Single swaps in a nanobody modelled against PqqD

The target is coenzyme PQQ synthesis protein D (PqqD) from Insolitispirillum peregrinum: MIEETDMISRNQTILSVDVHDETVLFSAKNGMYYNLSATSREIWARLADPIRVGSLYDDLTSFYGGERAVIATDAGAFLLHLQGLGVVEVTRGPVGSE

The starting binder is a nanobody (VHH) of 124 residues: QVQLVESGGSLVQPGGSLRLSCAASGRTSSIEYMGWFRQAPGKEREFVAAINLKFGIWNYADSAKGRFTLSRDNTKNTVYLQMNSLKPDDTAVYYCAAAVNSIGDFSADLAEYWGQGTQVTVSS

The predicted pose of the binder on its target:
Amino acid sequence: MIEETDMISRNQTILSVDVHDETVLFSAKNGMYYNLSATSREIWARLADPIRVGSLYDDLTSFYGGERAVIATDAGAFLLHLQGLGVVEVTRGPVGSE
Amino acid sequence: QVQLVESGGSLVQPGGSLRLSCAASGRTSSIEYMGWFRQAPGKEREFVAAINLKFGIWNYADSAKGRFTLSRDNTKNTVYLQMNSLKPDDTAVYYCAAAVNSIGDFSADLAEYWGQGTQVTVSS
């Protein structure tokens, strides 16, 4: 599972280009093109640099409004999906350091 | 509880175009993935294109890139596959498929619902 203390970033082997209102990702490893639009494009844009997952949820809550718990649940499921596609990398934060 | 009905398969010349439709009915609110697979004679069924309806992500196999476009009519629970610049290698039965819960890429093993298929033949 992805935890709020985890760091998440784009997989550097994934090519990303904007086309009109969409972002197109290419995975040479999978032989797949992925088109992101609307909310998925917005979240992807916030992954341009490594970010703590909890900070991402805070940003999305500020941007969209609503309950943070709902946003964290929905965005967390989306991040798991991106990890399953191999387009992001998740790095565990230091366990027990804080 | 979900039914998928494909249409639009036909015989076309190389370089031609076709638009396939897949209409979903029944308990469609639980569907999180819809997409297209194809199977040529003597070959395994292969992924063509899909939309993750939960996250709004569209994906295409390398063989479809630049030639096929997936689109959606939300009001009719229908996805379309616009196929341009068709080649003889595109000849296959095209199947619509759907899944209720899916994380990651849309595989044939993940698909829970299948249409009957529509034949696309590109004359050679």

The site on PqqD combines a stretch of strand, running from Gly31 to Leu36, with a helical surface that includes Ser40, Ala77, Phe78, His81 and Leu85. In the starting model, the binder's CDR2 and adjoining framework lie along the strand, making backbone hydrogen bonds through Trp58, Tyr60 and Asp62. Binder Phe55 and CDR3 meet the helical surface. Residues are numbered sequentially along each chain, without an antibody numbering scheme.

All structures and binding outcomes described here come from computation, and none from experiment. Each candidate is compared with the parent sequence, meaning the best design at that point.

The first candidate carries G56F in CDR2, and the predicted effect is negative. Binder Gly56 only grazes target Asn35 and Ser37, and with phenylalanine in its place no reliable binding pose emerges. A large nonpolar ring may be a poor match for these small polar neighbours.

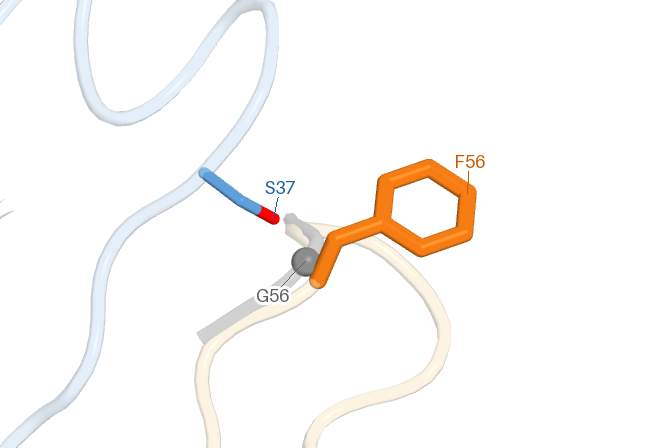
G56F beside target Ser37, with the old side chain in gray, the new one in orange and target residues in blue. These views use one predicted model apiece and draw its polar contacts as dashes; the text counts only contacts that most of the models share.

F55W, one position earlier, also has a negative predicted effect. Binder Phe55 packs against target Ala77, Phe78 and His81, while its backbone hydrogen-bonds to Ser40. The tryptophan variant cannot be placed with confidence. Tryptophan is still aromatic, so its greater bulk or different shape is the likelier difficulty.

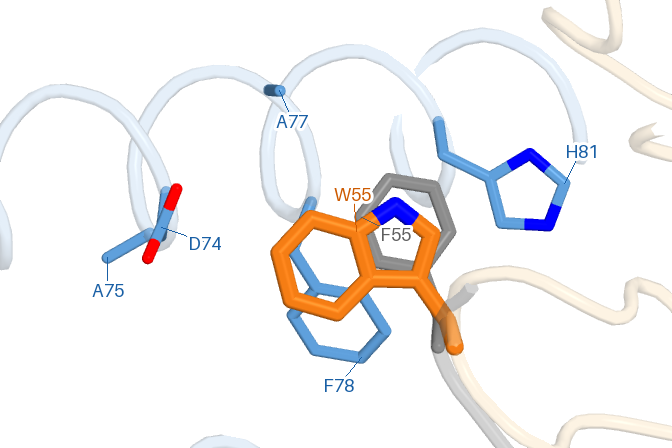
F55W with target Asp74, Ala75, Ala77, Phe78 and His81.

For G104P in CDR3, the predicted effect is negative. The backbone of binder Gly104 hydrogen-bonds to target His81, whereas the proline variant has no dependable pose. Proline lacks an amide hydrogen, adds bulk and restricts the backbone, any of which could disturb this close approach.

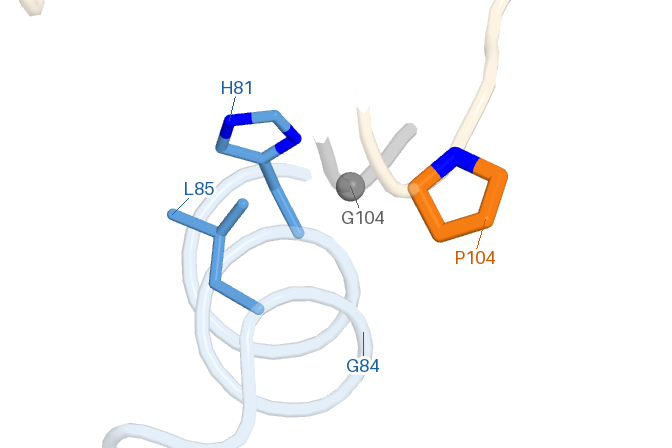
G104P near target His81, Gly84 and Leu85.

Y33R changes CDR1, with a negative predicted effect. The binder's Tyr33 makes only marginal contact with target His81, yet its replacement by arginine leaves the complex uncertain. So faint a contact does not explain the result, though the ring may help support the neighbouring loops.

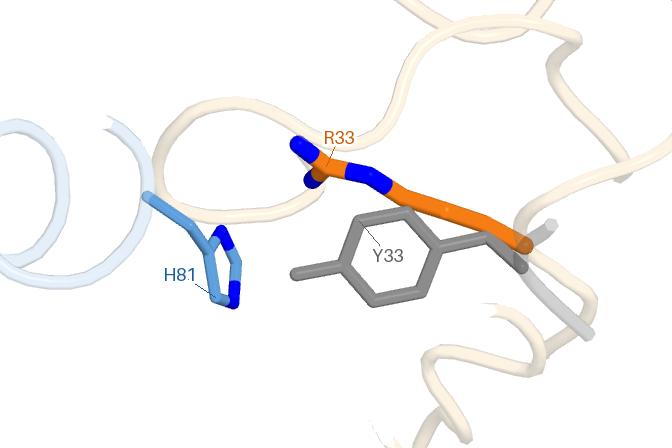
Y33R in the binder, next to target His81.

The predicted effect of N52A in CDR2 is likewise negative. Binder Asn52 just brushes target His81, and the alanine variant gives no convincing pose. Again the direct contact says little. An asparagine here could steady CDR2 through internal hydrogen bonds that alanine's side chain cannot make.

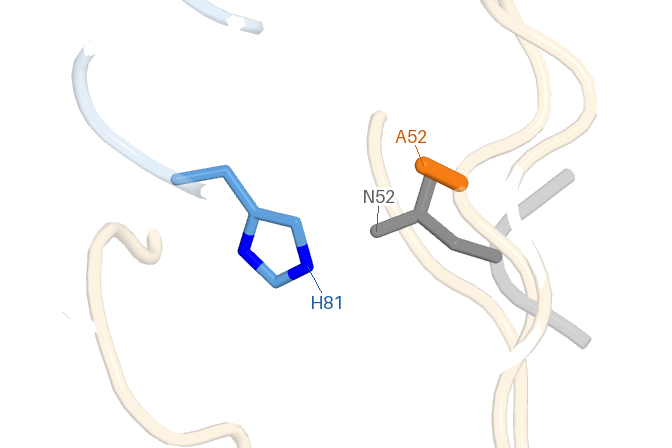
N52A with target His81.

D105Q in CDR3 has a large positive predicted effect. Binder Asp105 hydrogen-bonds to target Tyr34 and packs against Tyr34 and Leu85. Gln105 keeps a hydrogen bond to Tyr34 but packs against Met32 instead. Elsewhere, binder Asn59 gains a hydrogen bond to the backbone of target Tyr33, and binder Trp58 loses its packing on Asn35. A longer, neutral side chain plausibly suits this largely hydrophobic patch, since it can still bond to the tyrosine without bringing a charge. This candidate becomes the parent sequence.

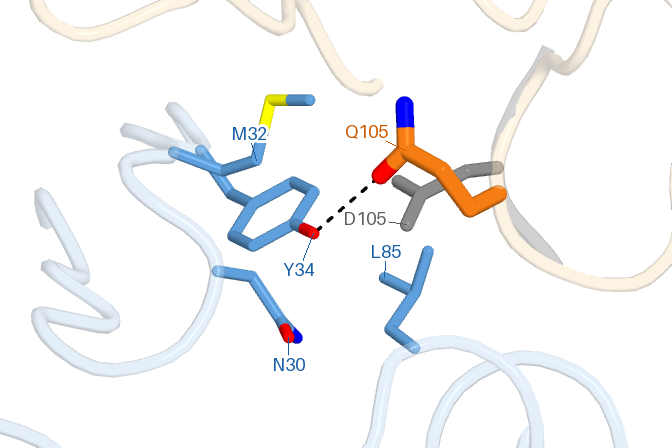
D105Q among target Asn30, Met32, Tyr34 and Leu85.

With S102T, also in CDR3, the predicted effect is strongly negative. In the parent sequence, the backbone of Ser102 hydrogen-bonds to target His81, which Thr102 hardly reaches. Binder Ile103 also stops packing on His81, and Asn59 loses its bond to the target strand. The binder's Tyr33 now packs against and hydrogen-bonds to His81, but this evidently does not compensate. A small change in the side chain appears to shift how the loop sits.

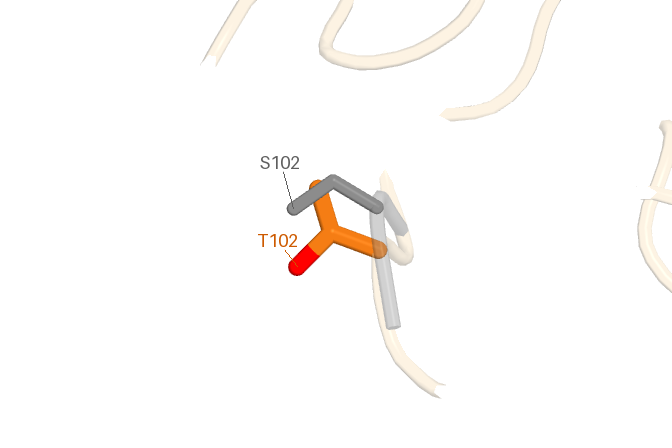
S102T, with no target residue close enough to be drawn.

S102D gives a strongly negative predicted effect as well. The backbone bond to target His81 again dwindles to a faint contact, binder Ile103 and Asn59 suffer the same losses, and binder Tyr33 again engages His81. Since a branched neutral residue and an acidic one produce the same pattern, the loop conformation seems to depend on something as compact as serine.

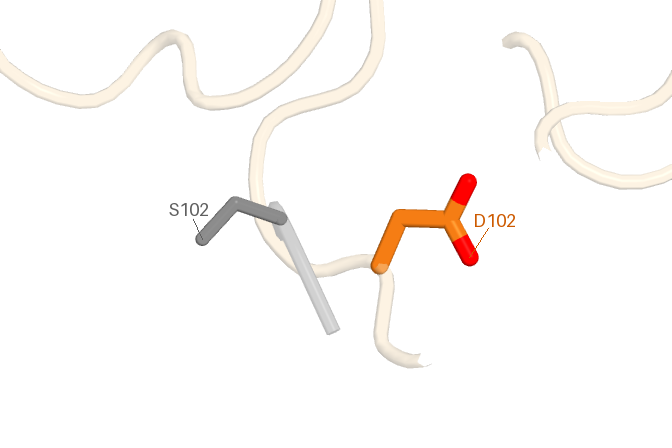
S102D, shown without target residues because none lies near enough.

The next candidate, F55M, has a large negative predicted effect. The parent's phenylalanine lies against target Ala77, Phe78 and His81, while the methionine variant finds no trustworthy pose. Methionine is hydrophobic but flexible, and it has no flat ring. Taken with the tryptophan result, this suggests that the patch favors the particular size and shape of phenylalanine.

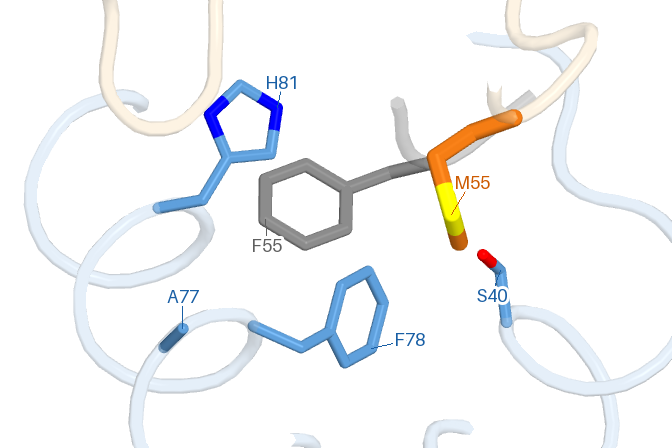
F55M laid onto the earlier design's pose, with target Ser40, Ala77, Phe78 and His81.

For G56Y, the predicted effect is negative. Like the glycine it replaces, binder Tyr56 only skims target Asn35 and Ser37, and it adds an equally faint contact with Ser40. The ring finds no real packing and the hydroxyl no steady partner. Both aromatic residues tried here therefore seem to add bulk without a useful interaction.

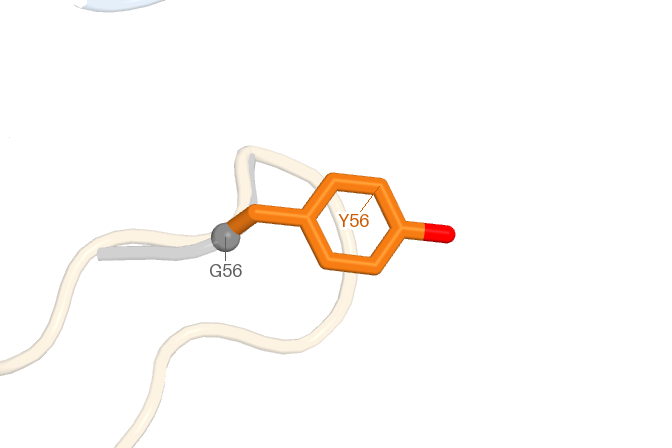
G56Y, with no target residue within drawing distance.

N59H in CDR2 makes the predicted effect sharply negative. Binder Asn59 hydrogen-bonds to the backbone of target Tyr33 and packs on Tyr34, but the histidine variant cannot be docked reliably. Although histidine can form hydrogen bonds, its ring may be too large, or its polar atoms misplaced, for this position beside the paired strands.

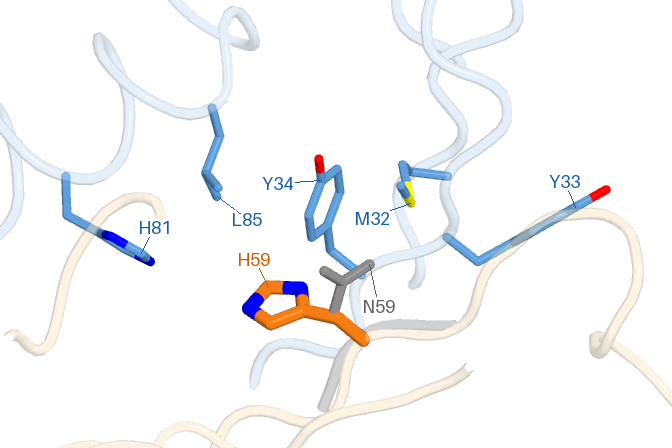
N59H superposed on the earlier design's pose, with target Met32, Tyr33, Tyr34, His81 and Leu85.

G104N has a strongly negative predicted effect. The parent's Gly104 bonds through its backbone to target His81, and with asparagine the binding mode becomes uncertain. Unlike proline, asparagine keeps the amide hydrogen and tolerates many backbone angles. A lack of room for a side chain would account for both results.

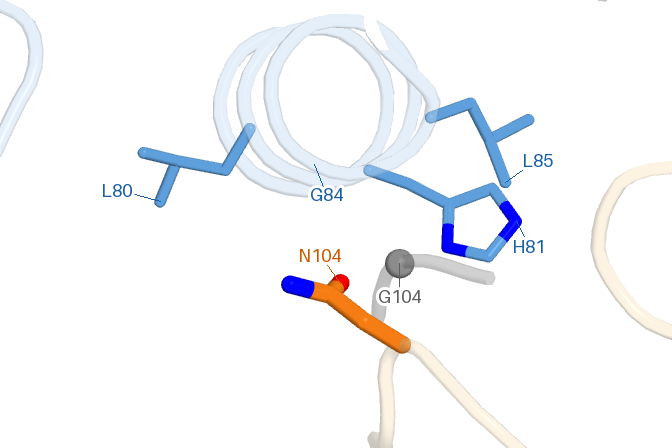
G104N near target Leu80, His81, Gly84 and Leu85.

At the neighbouring position, the predicted effect of I103L is also large and negative. Binder Ile103 packs against target Leu80 and His81, while the leucine variant yields no credible pose. The two residues have the same size and similar hydrophobicity, so the branching close to the backbone in isoleucine probably matters, either for the fit or for the shape of CDR3.

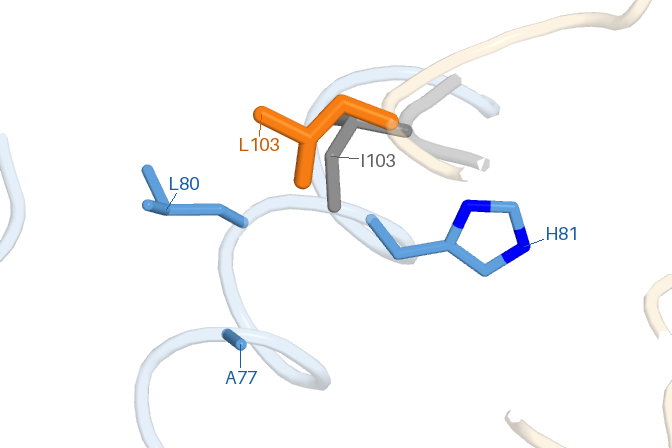
I103L with target Ala77, Leu80 and His81.

K54R in CDR2 has a positive predicted effect. Binder Lys54 makes no steady contact with the target, and Arg54 lightly touches Ala77. The swap keeps the positive charge and offers a broader, flatter end group at the edge of the site, but so small a contact does not clearly explain the gain. The candidate becomes the parent sequence, which now carries K54R+D105Q.

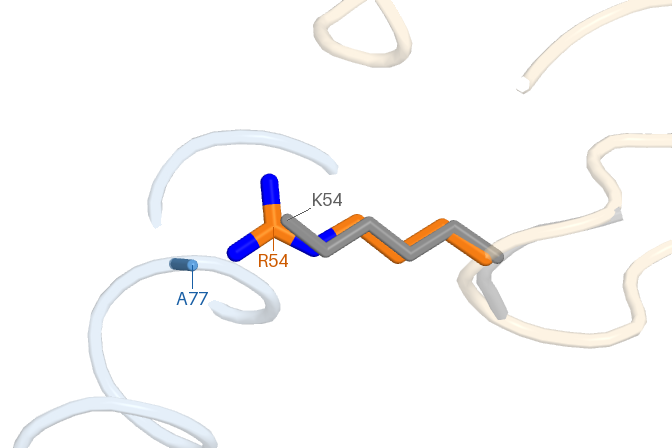
K54R beside target Ala77.

A108P, further along CDR3, has an essentially neutral predicted effect. Neither alanine nor proline makes a steady contact with the target, and the loop apparently tolerates the stiffer backbone without benefiting from it. The parent sequence keeps Ala108.

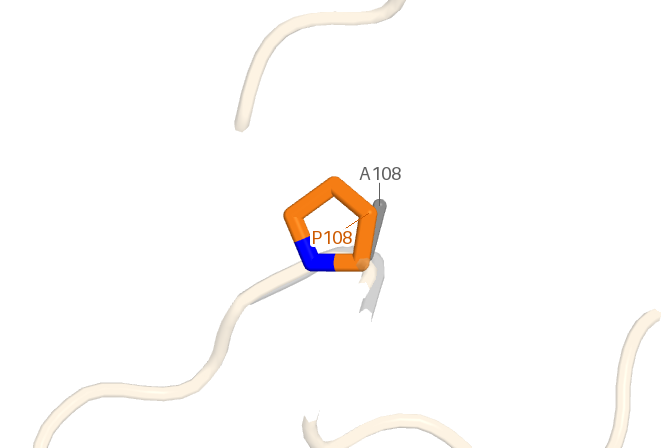
A108P, with no target residue near enough to appear.

With G56D, the predicted effect is positive. Where glycine only grazes target Asn35 and Ser37, Asp56 forms a hydrogen bond to Ser37. The binder's Tyr33 also comes to pack on target His81. This position can thus accept a side chain, and a short hydrogen-bond acceptor seems to suit its polar surroundings better than the aromatic rings do. The swap is carried forward, making the parent sequence K54R+G56D+D105Q.

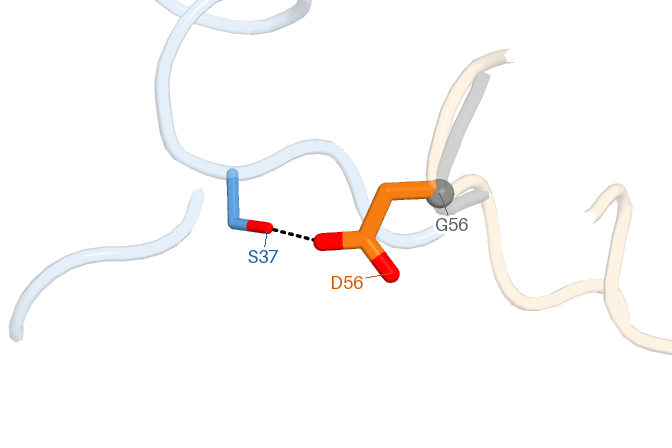
G56D with target Ser37.

G104F produces a large negative predicted effect. In place of the glycine's backbone bond to target His81, there is no well-defined complex. Cyclic, polar and aromatic replacements have all lowered the prediction here, which supports the inference that CDR3 passes too close to the target helix to fit a side chain.

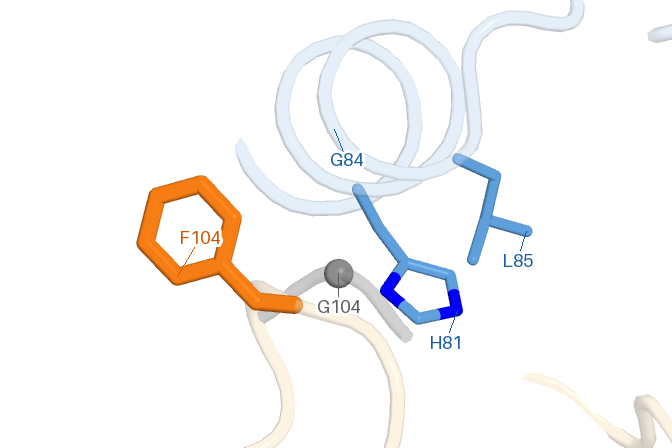
G104F near target His81, Gly84 and Leu85.

The predicted effect of N59I is negative. Binder Ile59 still packs on target Tyr34, but its nonpolar side chain cannot reproduce the asparagine's hydrogen bond to the backbone of target Tyr33. Binder Ile57 loses its packing on Tyr34, and Gln105 trades Met32 for Leu85. Together with the histidine result, this points to a need for a compact polar group at position 59.

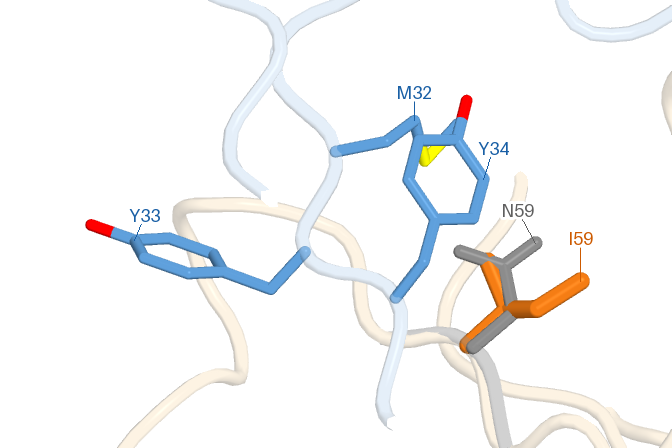
N59I with target Met32, Tyr33 and Tyr34.

Q105P has a negative predicted effect. Binder Gln105 packs on target Met32 and hydrogen-bonds to Tyr34, whereas Pro105 gives up both contacts and rests against Gly84 and Leu85. Binder Ile103 gains packing on Ala77. The new nonpolar contacts apparently do not make up for the lost ones, and glutamine remains the only residue tried here that both bonds to Tyr34 and packs on Met32.

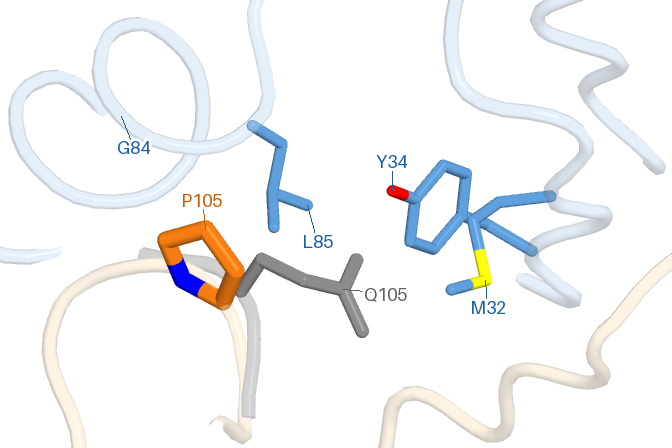
Q105P among target Met32, Tyr34, Gly84 and Leu85.

The best design overall is K54R+G56D+D105Q, with a confidently modelled interface and predicted binding far better than that of the starting nanobody. Its sequence is: QVQLVESGGSLVQPGGSLRLSCAASGRTSSIEYMGWFRQAPGKEREFVAAINLRFDIWNYADSAKGRFTLSRDNTKNTVYLQMNSLKPDDTAVYYCAAAVNSIGQFSADLAEYWGQGTQVTVSS

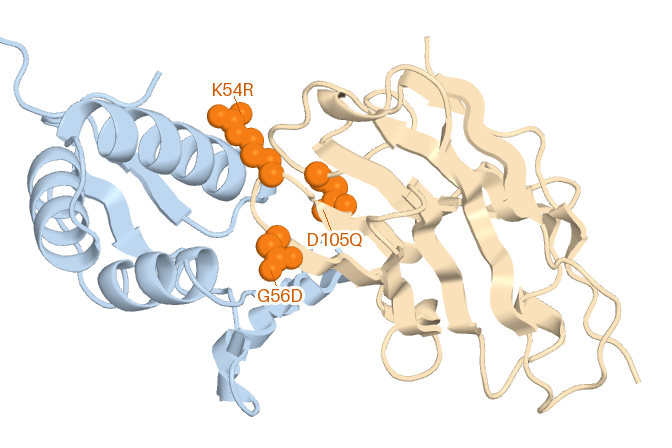
The whole final complex, with the target in pale blue, the binder in pale orange and the side chains that differ from the start as orange spheres.

Along the target strand, the predictions favor a binder that pairs its backbone at Trp58, Tyr60 and Asp62 with target Asn35, Tyr33 and Gly31. Binder Phe47, Ile57 and Lys65 add packing there, although none of these six positions is varied. Polar side chains of suitable length do best around this pairing: asparagine at 59 for the backbone of target Tyr33, aspartate at 56 for Ser37, and neutral glutamine at 105 for Tyr34 and Met32, the swap with the largest predicted gain.

On the helical surface around target His81, the predictions favor a close match of shape, with phenylalanine at binder position 55, serine at 102, isoleucine at 103 and glycine at 104. They also favor keeping binder Tyr33 and Asn52, and prefer arginine to lysine at 54. They count against aromatic rings at 56, histidine or isoleucine at 59, proline at 105 and every side chain tried at 104. Even conservative swaps at 55, 102 and 103 are expected to weaken binding.